Interviewer: The target is ribonuclease VapC, a bacterial protein, with this sequence: MKYMDASALVPLIVAEPGSRLAQAWLLEDDHVVTWAWTRTEITSAIERRAREGALTRRQRRTVLDRLRSFAAGWDEVIDVLSVRARANAVLARHPLRAADAGQLGAALLVNEQLSDPLVFLCLDQRLSDAAEREGLGVADTGD

The starting binder is this nanobody: QVQLQESGGGLVQPGGSLRLSCAASGTTLEFSLVGWYRQAPGKERELVASILNDDIKLYAESVEGRFTISRDNVKNTLYLQMNSLKPEDTAMYYCRDVFRSSWGQGTQVTVSS

Structure prediction before any mutation:
């Protein structure tokens, strides 16, 4: 089981830098935890690419179908108020955007139920560093 | 209900070739991360090859250059072309739909003189 941030999940939906690393992470352990807002962040990334002409109309439909198939297998944190409380706390400790704090807050909520540190996977080094300082496990992204 | 059915295994001499097939129902392989795993007697199950989209393929180091993964989206079928087979390729081969956490029942490949 691992927590996957939107930046770790997008490469499994569209081909981009990091797709091979994200694929390797998922192939190692396919039990994905994320949170309720993550799917909206991914949808935003897909729709932006479509508006910019990076996806044809057919490609956009395929990528959205891939998101639907993938998201059907995730475990999602849905306790928004508990996530918000933790997101606010991490914002006081780390220079994060609100969306990143939501991801980290959700992961910390899940981690409280575990005896070993939850692994937090993302492609953003600043968010990864914050996750590690909060006591989560992280992966080596090759830096 | 996701169902994955492997076929194409068998007995083959070293240096020979086989083509494995995995027919899928209850899932659309085009929209998933799919792959082949194998388990030799007394060993852990290991990844052989995976495909995400048409362009993102991964291979185990031990099979790279000899095996080719492919997918037919019309037939909803995953393939593994295995060339230059060696005795160490002897294993039960499993199809996996990773996004759906689903496994096939496996097909036996035996490479022996």

Where do they meet?

Designer: On a mostly helical surface. The target offers hydrophobic L12, L26, L27 and F70, alongside polar Q23, charged R20, D30 and R66, and a loop carrying V14 and A15. All three of the nanobody's CDR loops take part, with some framework. Numbering is sequential along each chain, not by an antibody scheme. Every structure and outcome here comes from computation, and none is measured. Each step is compared with the incumbent, the best design so far.

Interviewer: What would you expect the binder substitution S50A to do to binding?

Designer: Weaken it, the prediction says. In CDR2, S50 hydrogen-bonds to the target's Q23 and rests against its L27. Alanine keeps the L27 contact but has no hydroxyl for the bond, which probably explains the decline. The binder's N53 also loses its hydrogen bond to the target's R66. Serine stays.

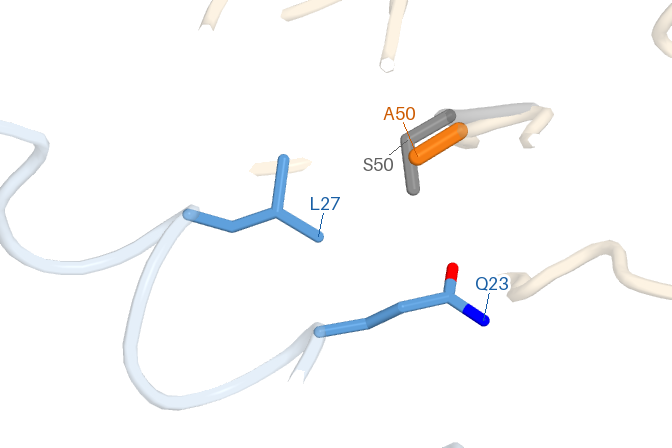
S50A beside target Q23 and L27, with the old side chain gray, the new one orange and the target's residues blue. Dashes in these pictures mark polar contacts in a single prediction; the description keeps to bonds found in a majority of the models.

Interviewer: After S50L, L58Y and F99S together, does binding go down?

Designer: Yes, predicted binding falls sharply, and the model cannot place the binder reliably. The changes remove the serine's bond to target Q23, enlarge a CDR2 residue lying against target R20 and Q23, and strip a CDR3 ring from target L26 and F70. Any of these could matter, and none is kept.

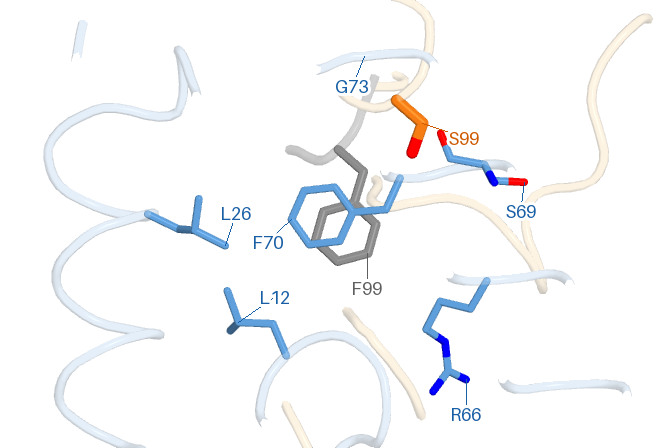
F99S with target L12, L26, R66 and F70.

Interviewer: Evaluate V98K: better binder, worse binder or equivalent?

Designer: A far worse binder in the prediction, with no dependable docked arrangement. V98, in CDR3, sits against the target's L26. A long, charged lysine is presumably a poor partner for that hydrophobic side chain, so valine remains.

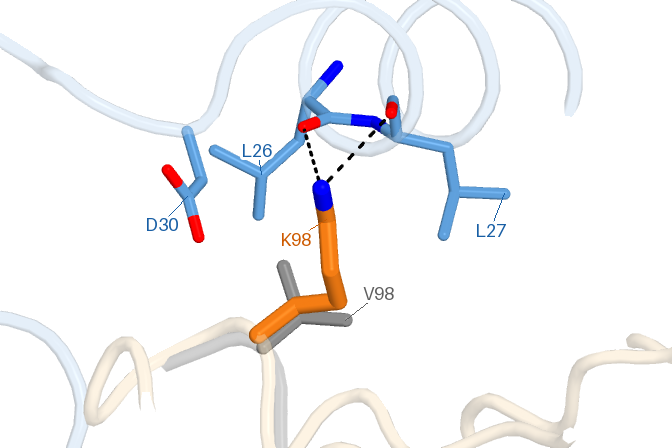
V98K near target L26, L27 and D30.

Interviewer: Should I expect F99W to boost binding?

Designer: No, expect a decline. Tryptophan keeps phenylalanine's contacts with target L26 and F70 and adds R66 and S69. But the binder's V98 leaves target L26, and its Y37 loses a hydrogen bond to the backbone of target L27. Target R66 gains a salt bridge with binder D54, yet also comes close to the like charge of binder R71. The larger ring seems to disturb its neighbours, and it is dropped.

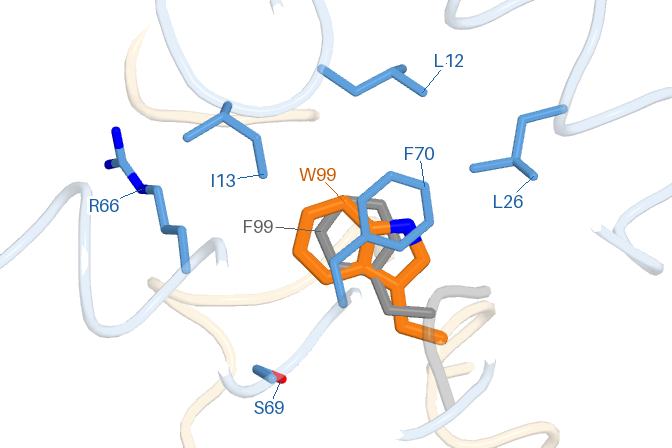
F99W among target L26, R66, S69 and F70.

Interviewer: Does N53V reduce how well the binder holds on?

Designer: No, the modelled hold becomes firmer. This CDR2 asparagine hydrogen-bonds to the target's R66. Valine gives up that bond but nestles against target I13, A15 and R66, while binder D54 reaches target A15 and binder F99 reaches target L12. Nonpolar contact appears to be worth more here than the hydrogen bond. This becomes the incumbent.

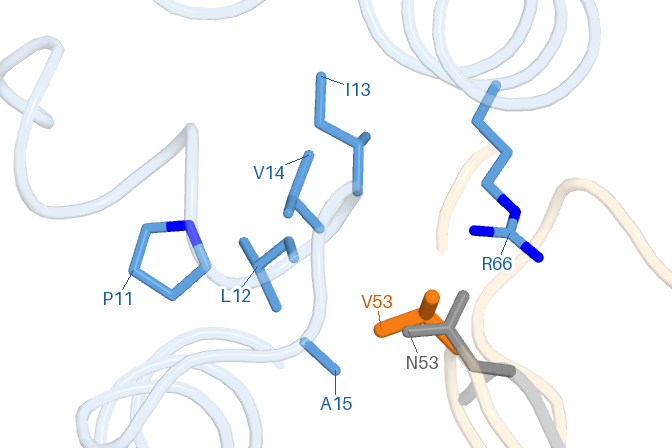
N53V beside target I13, A15 and R66.

Interviewer: What do you expect from D54W next door?

Designer: Much weaker binding. D54 leans on the target's A15. Tryptophan touches both V14 and A15 in that loop, but the binder's V53 and I56 each lose A15. The bulky ring probably takes that surface at their expense. The incumbent stands.

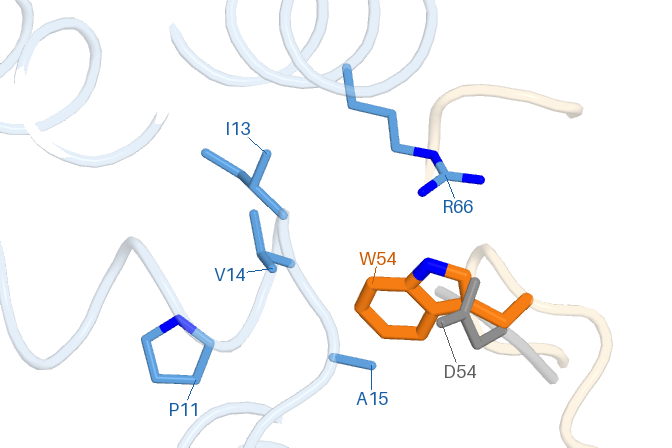
D54W at the target loop carrying V14 and A15.

Interviewer: Does binding drop after F31I?

Designer: No, it is predicted to stay about level. In CDR1, F31 lies across the target's T62, D65 and R66, and isoleucine keeps the last two. Binder F99 trades target L12 for R66, and binder V53 loses target I13. The aromatic ring looks dispensable, but without a gain the substitution is not adopted.

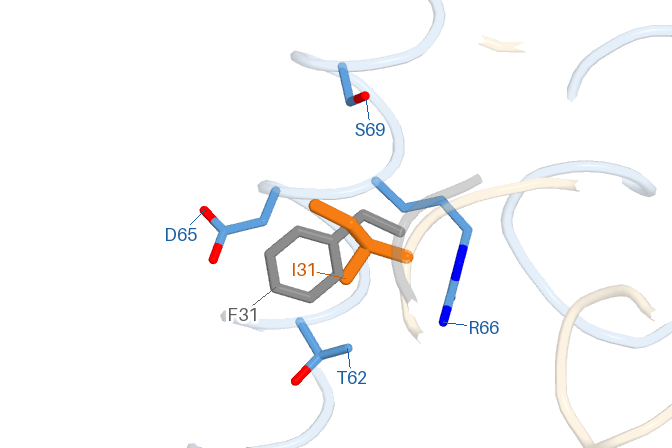
F31I against target T62, D65 and R66.

Interviewer: How do you rate F31L, D54G and S101N combined?

Designer: As a better binder, by the prediction. Leucine, like isoleucine, keeps target D65 and R66. G54 only grazes target A15, and N101 in CDR3 only brushes target D30, where serine made a hydrogen bond. The gains lie elsewhere: binder L52 meets target S19, and backbone hydrogen bonds link binder E30 to target R66 and binder I56 to target Q23. Glycine might let CDR2 settle differently, but no single substitution can take the credit. All three enter the incumbent.

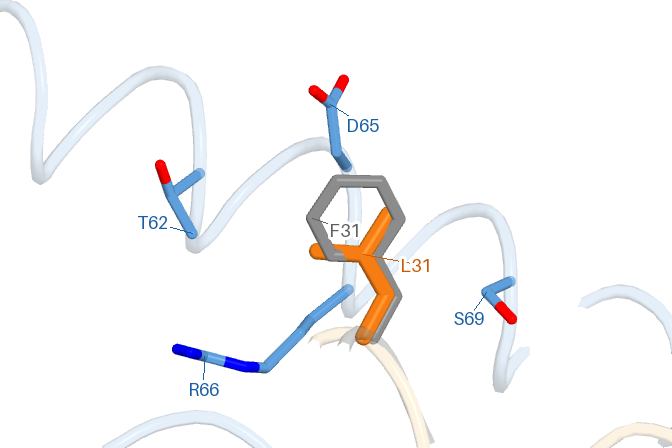
F31L with target T62, D65 and R66.

Interviewer: Is a boost likely from L33V?

Designer: No, a steep decline is predicted. L33, in CDR1, spans the target's Q23, L26 and L27. The shorter valine only skims L27 and apparently cannot reach the others. Both backbone hydrogen bonds just gained disappear too. Leucine stays.

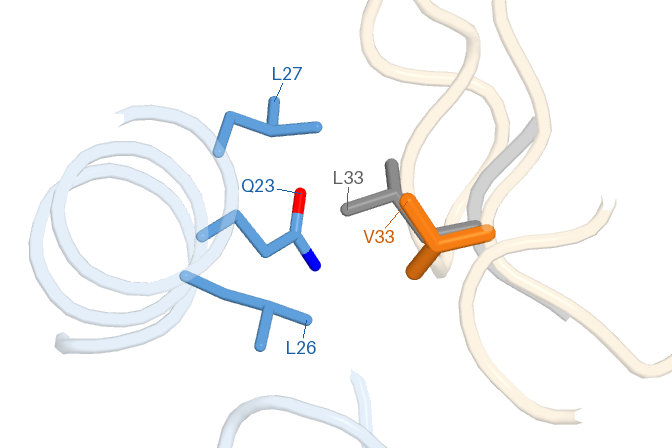
L33V facing target Q23, L26 and L27.

Interviewer: Does F99L loosen the hold?

Designer: Yes, the computed hold is greatly reduced. Leucine keeps target F70 and picks up R66, but lets go of L26. Binder L33 loses target L26 as well, and binder L31 comes off target D65 and R66. New bonds from binder R100 to target D65 and S69 do not compensate. With tryptophan also doing worse, phenylalanine's size and shape seem to suit this spot, and it remains.

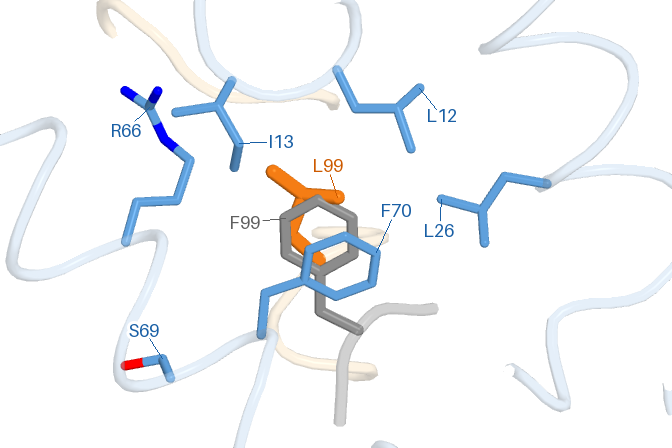
F99L among target L26, R66 and F70.

Interviewer: What would L58K do to the strength of binding?

Designer: Weaken it greatly, according to the model, which finds no convincing complex. In the incumbent, L58 rests on the target's Q23 and A24. Lysine would put a positive charge on that uncharged patch, near the target's R20, a plausible source of trouble. It is discarded.

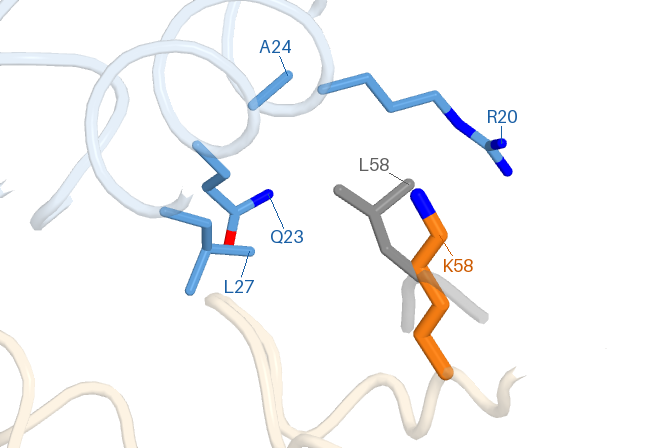
L58K near target R20, Q23 and A24.

Interviewer: With T28N, V53P and N101S, does binding go down?

Designer: Yes, steeply in the prediction, and the binder's placement becomes uncertain. T28 in CDR1 has no steady contact, and N101 scarcely meets target D30. V53 touches target I13, V14, A15 and R66, so a proline constraining the backbone there is the natural suspect, though this step does not isolate it. The incumbent is unchanged.

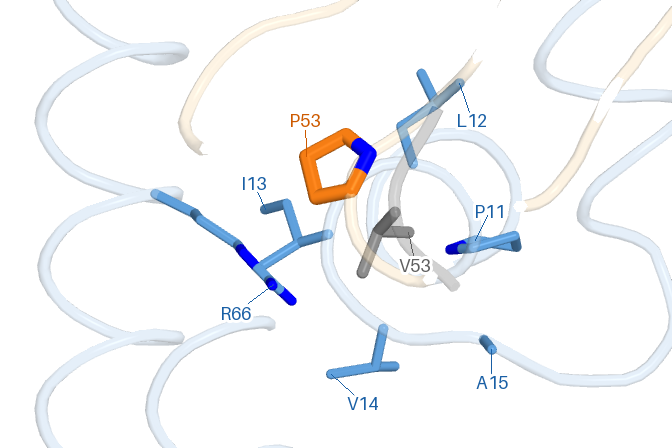
V53P beside target I13, V14, A15 and R66.

Interviewer: Is the combination of L52N, L58F and F99Y better, worse or equivalent?

Designer: Predicted to be far worse, with no trustworthy structure of the complex. A polar residue replaces the CDR2 leucine touching target L12, S19 and Q23, a ring replaces the leucine on target Q23 and A24, and a hydroxyl joins the ring by target L26 and F70. Their effects cannot be separated, and none is carried forward.

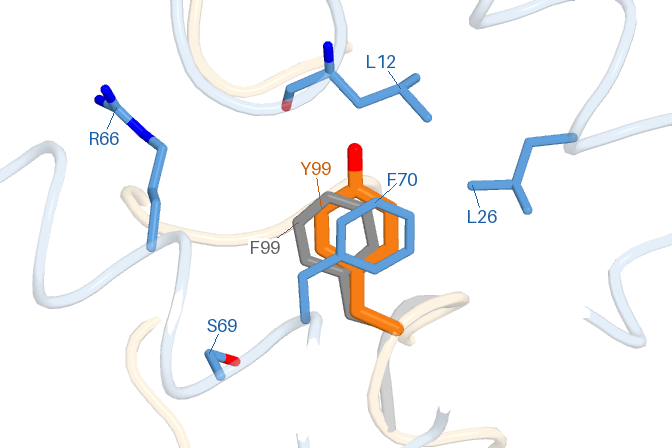
F99Y, with the variant laid onto the earlier design's pose, near target L26 and F70.

Interviewer: Should I expect a boost from L33G, I56V and R96K?

Designer: No, expect a large decline, again without a reliable fit. In the incumbent, I56 in CDR2 touches target A15 and R20, and R96 in CDR3 forms a salt bridge with target D30. Those two substitutions are conservative, whereas glycine removes the whole side chain spanning target Q23, L26 and L27. Given valine's result at 33, that may be enough, but the others could contribute. All are dropped.

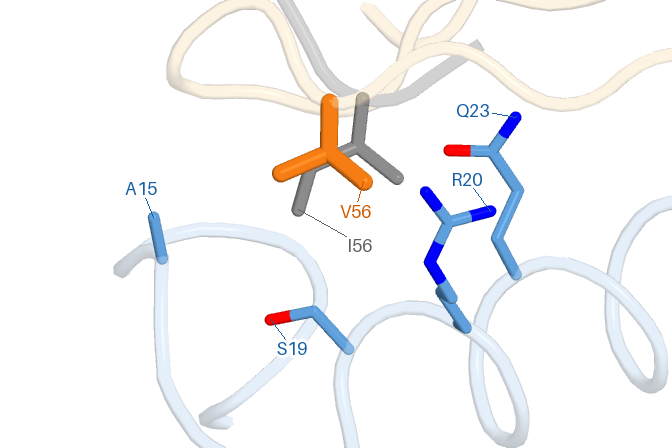
I56V near target A15, S19, R20 and Q23.

Interviewer: Does V53L reduce the hold?

Designer: No, the predicted hold is about the same. Leucine touches target I13, V14, A15 and R66 just as valine does, although binder L52 loses target S19. The position seems to accept either aliphatic side chain. Valine stays in the incumbent.

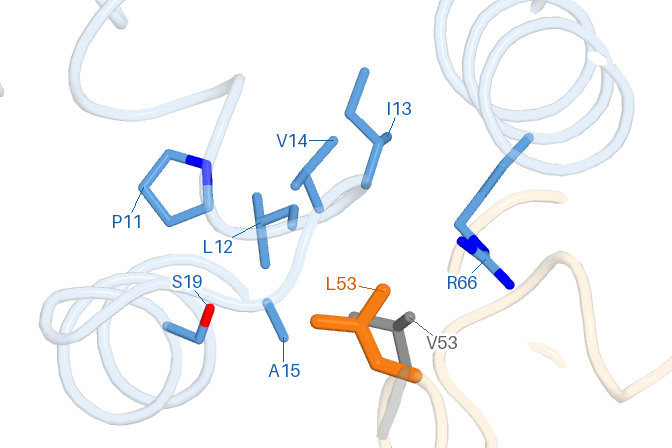
V53L against target I13, V14, A15 and R66.

Interviewer: What effect would you expect from L33I?

Designer: Far weaker modelled binding. Isoleucine keeps target Q23 but loses L26 and L27. Binder L47 also leaves target L27, and binder S50 loses its bond to target Q23, despite some gains by binder R96. Isoleucine is as large as leucine but, like valine, branches next to the backbone, so shape probably matters here. Leucine is retained.

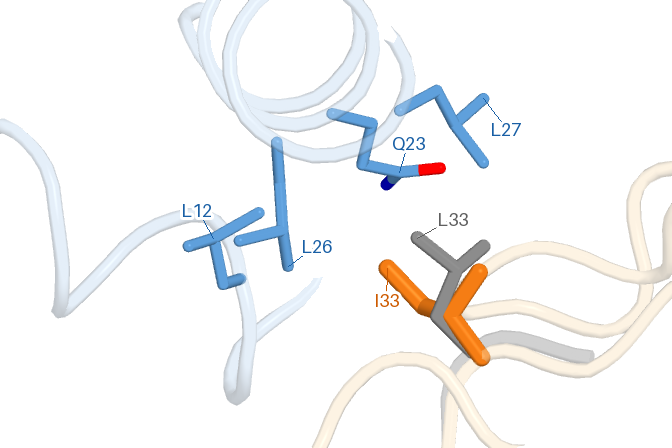
L33I facing target Q23, L26 and L27.

Interviewer: Does binding fall after L52G?

Designer: No, it is predicted to rise. L52 touches the target's L12, S19 and Q23, while glycine hardly reaches even Q23. Its neighbours take over: binder V53 gains target L12, and binder I56 gains target S19. Removing the side chain may let CDR2 fit more snugly. This becomes the incumbent.

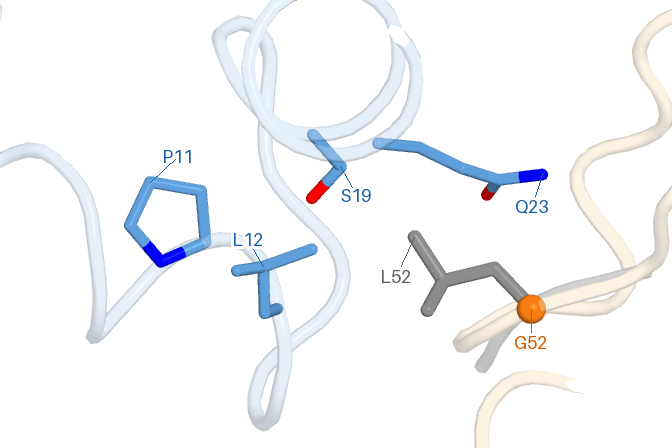
L52G with target L12, S19 and Q23.

Interviewer: Which design comes out best overall?

Designer: That one, carrying F31L, L52G, N53V, D54G and S101N. It is predicted to bind far better than the start, with a confidently modelled interface. Its sequence is: QVQLQESGGGLVQPGGSLRLSCAASGTTLELSLVGWYRQAPGKERELVASIGVGDIKLYAESVEGRFTISRDNVKNTLYLQMNSLKPEDTAMYYCRDVFRNSWGQGTQVTVSS

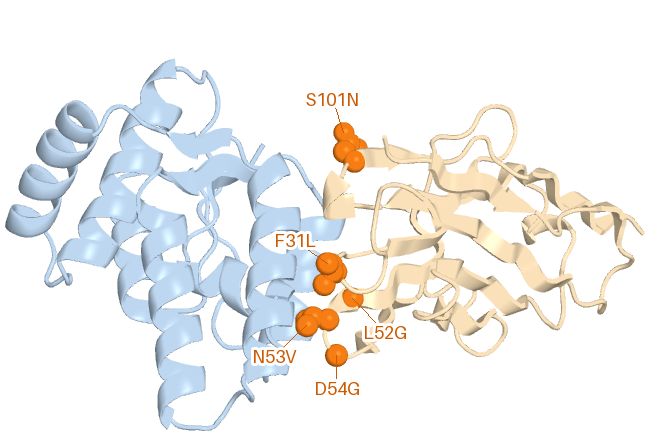
The whole final complex, with the target pale blue, the binder pale orange and the side chains that differ from the start as orange spheres.

Interviewer: So what does this target want from a binder?

Designer: The predictions favor closely fitted hydrophobic side chains: leucine at binder position 33 across target Q23, L26 and L27, valine at 98 on target L26, phenylalanine at 99 on target L26 and F70, and leucine at 58 by target R20, Q23 and A24. Position 53 suits valine or leucine against target I13 to A15 and R66, and 31 needs no ring.

They also favor keeping binder S50's hydrogen bond to target Q23. The best design retains R96's salt bridge to target D30 and backbone bonds from E30, I56 and K57, though their separate worth is untested. Glycine is favored at 52 and accepted at 54, where it appears only in combination.

They disfavor lysine at 58 or 98, tryptophan at 54, valine or isoleucine at 33, and tryptophan or leucine at 99. On this surface, a side chain that adds contacts of its own can still lower predicted binding when its neighbours lose theirs.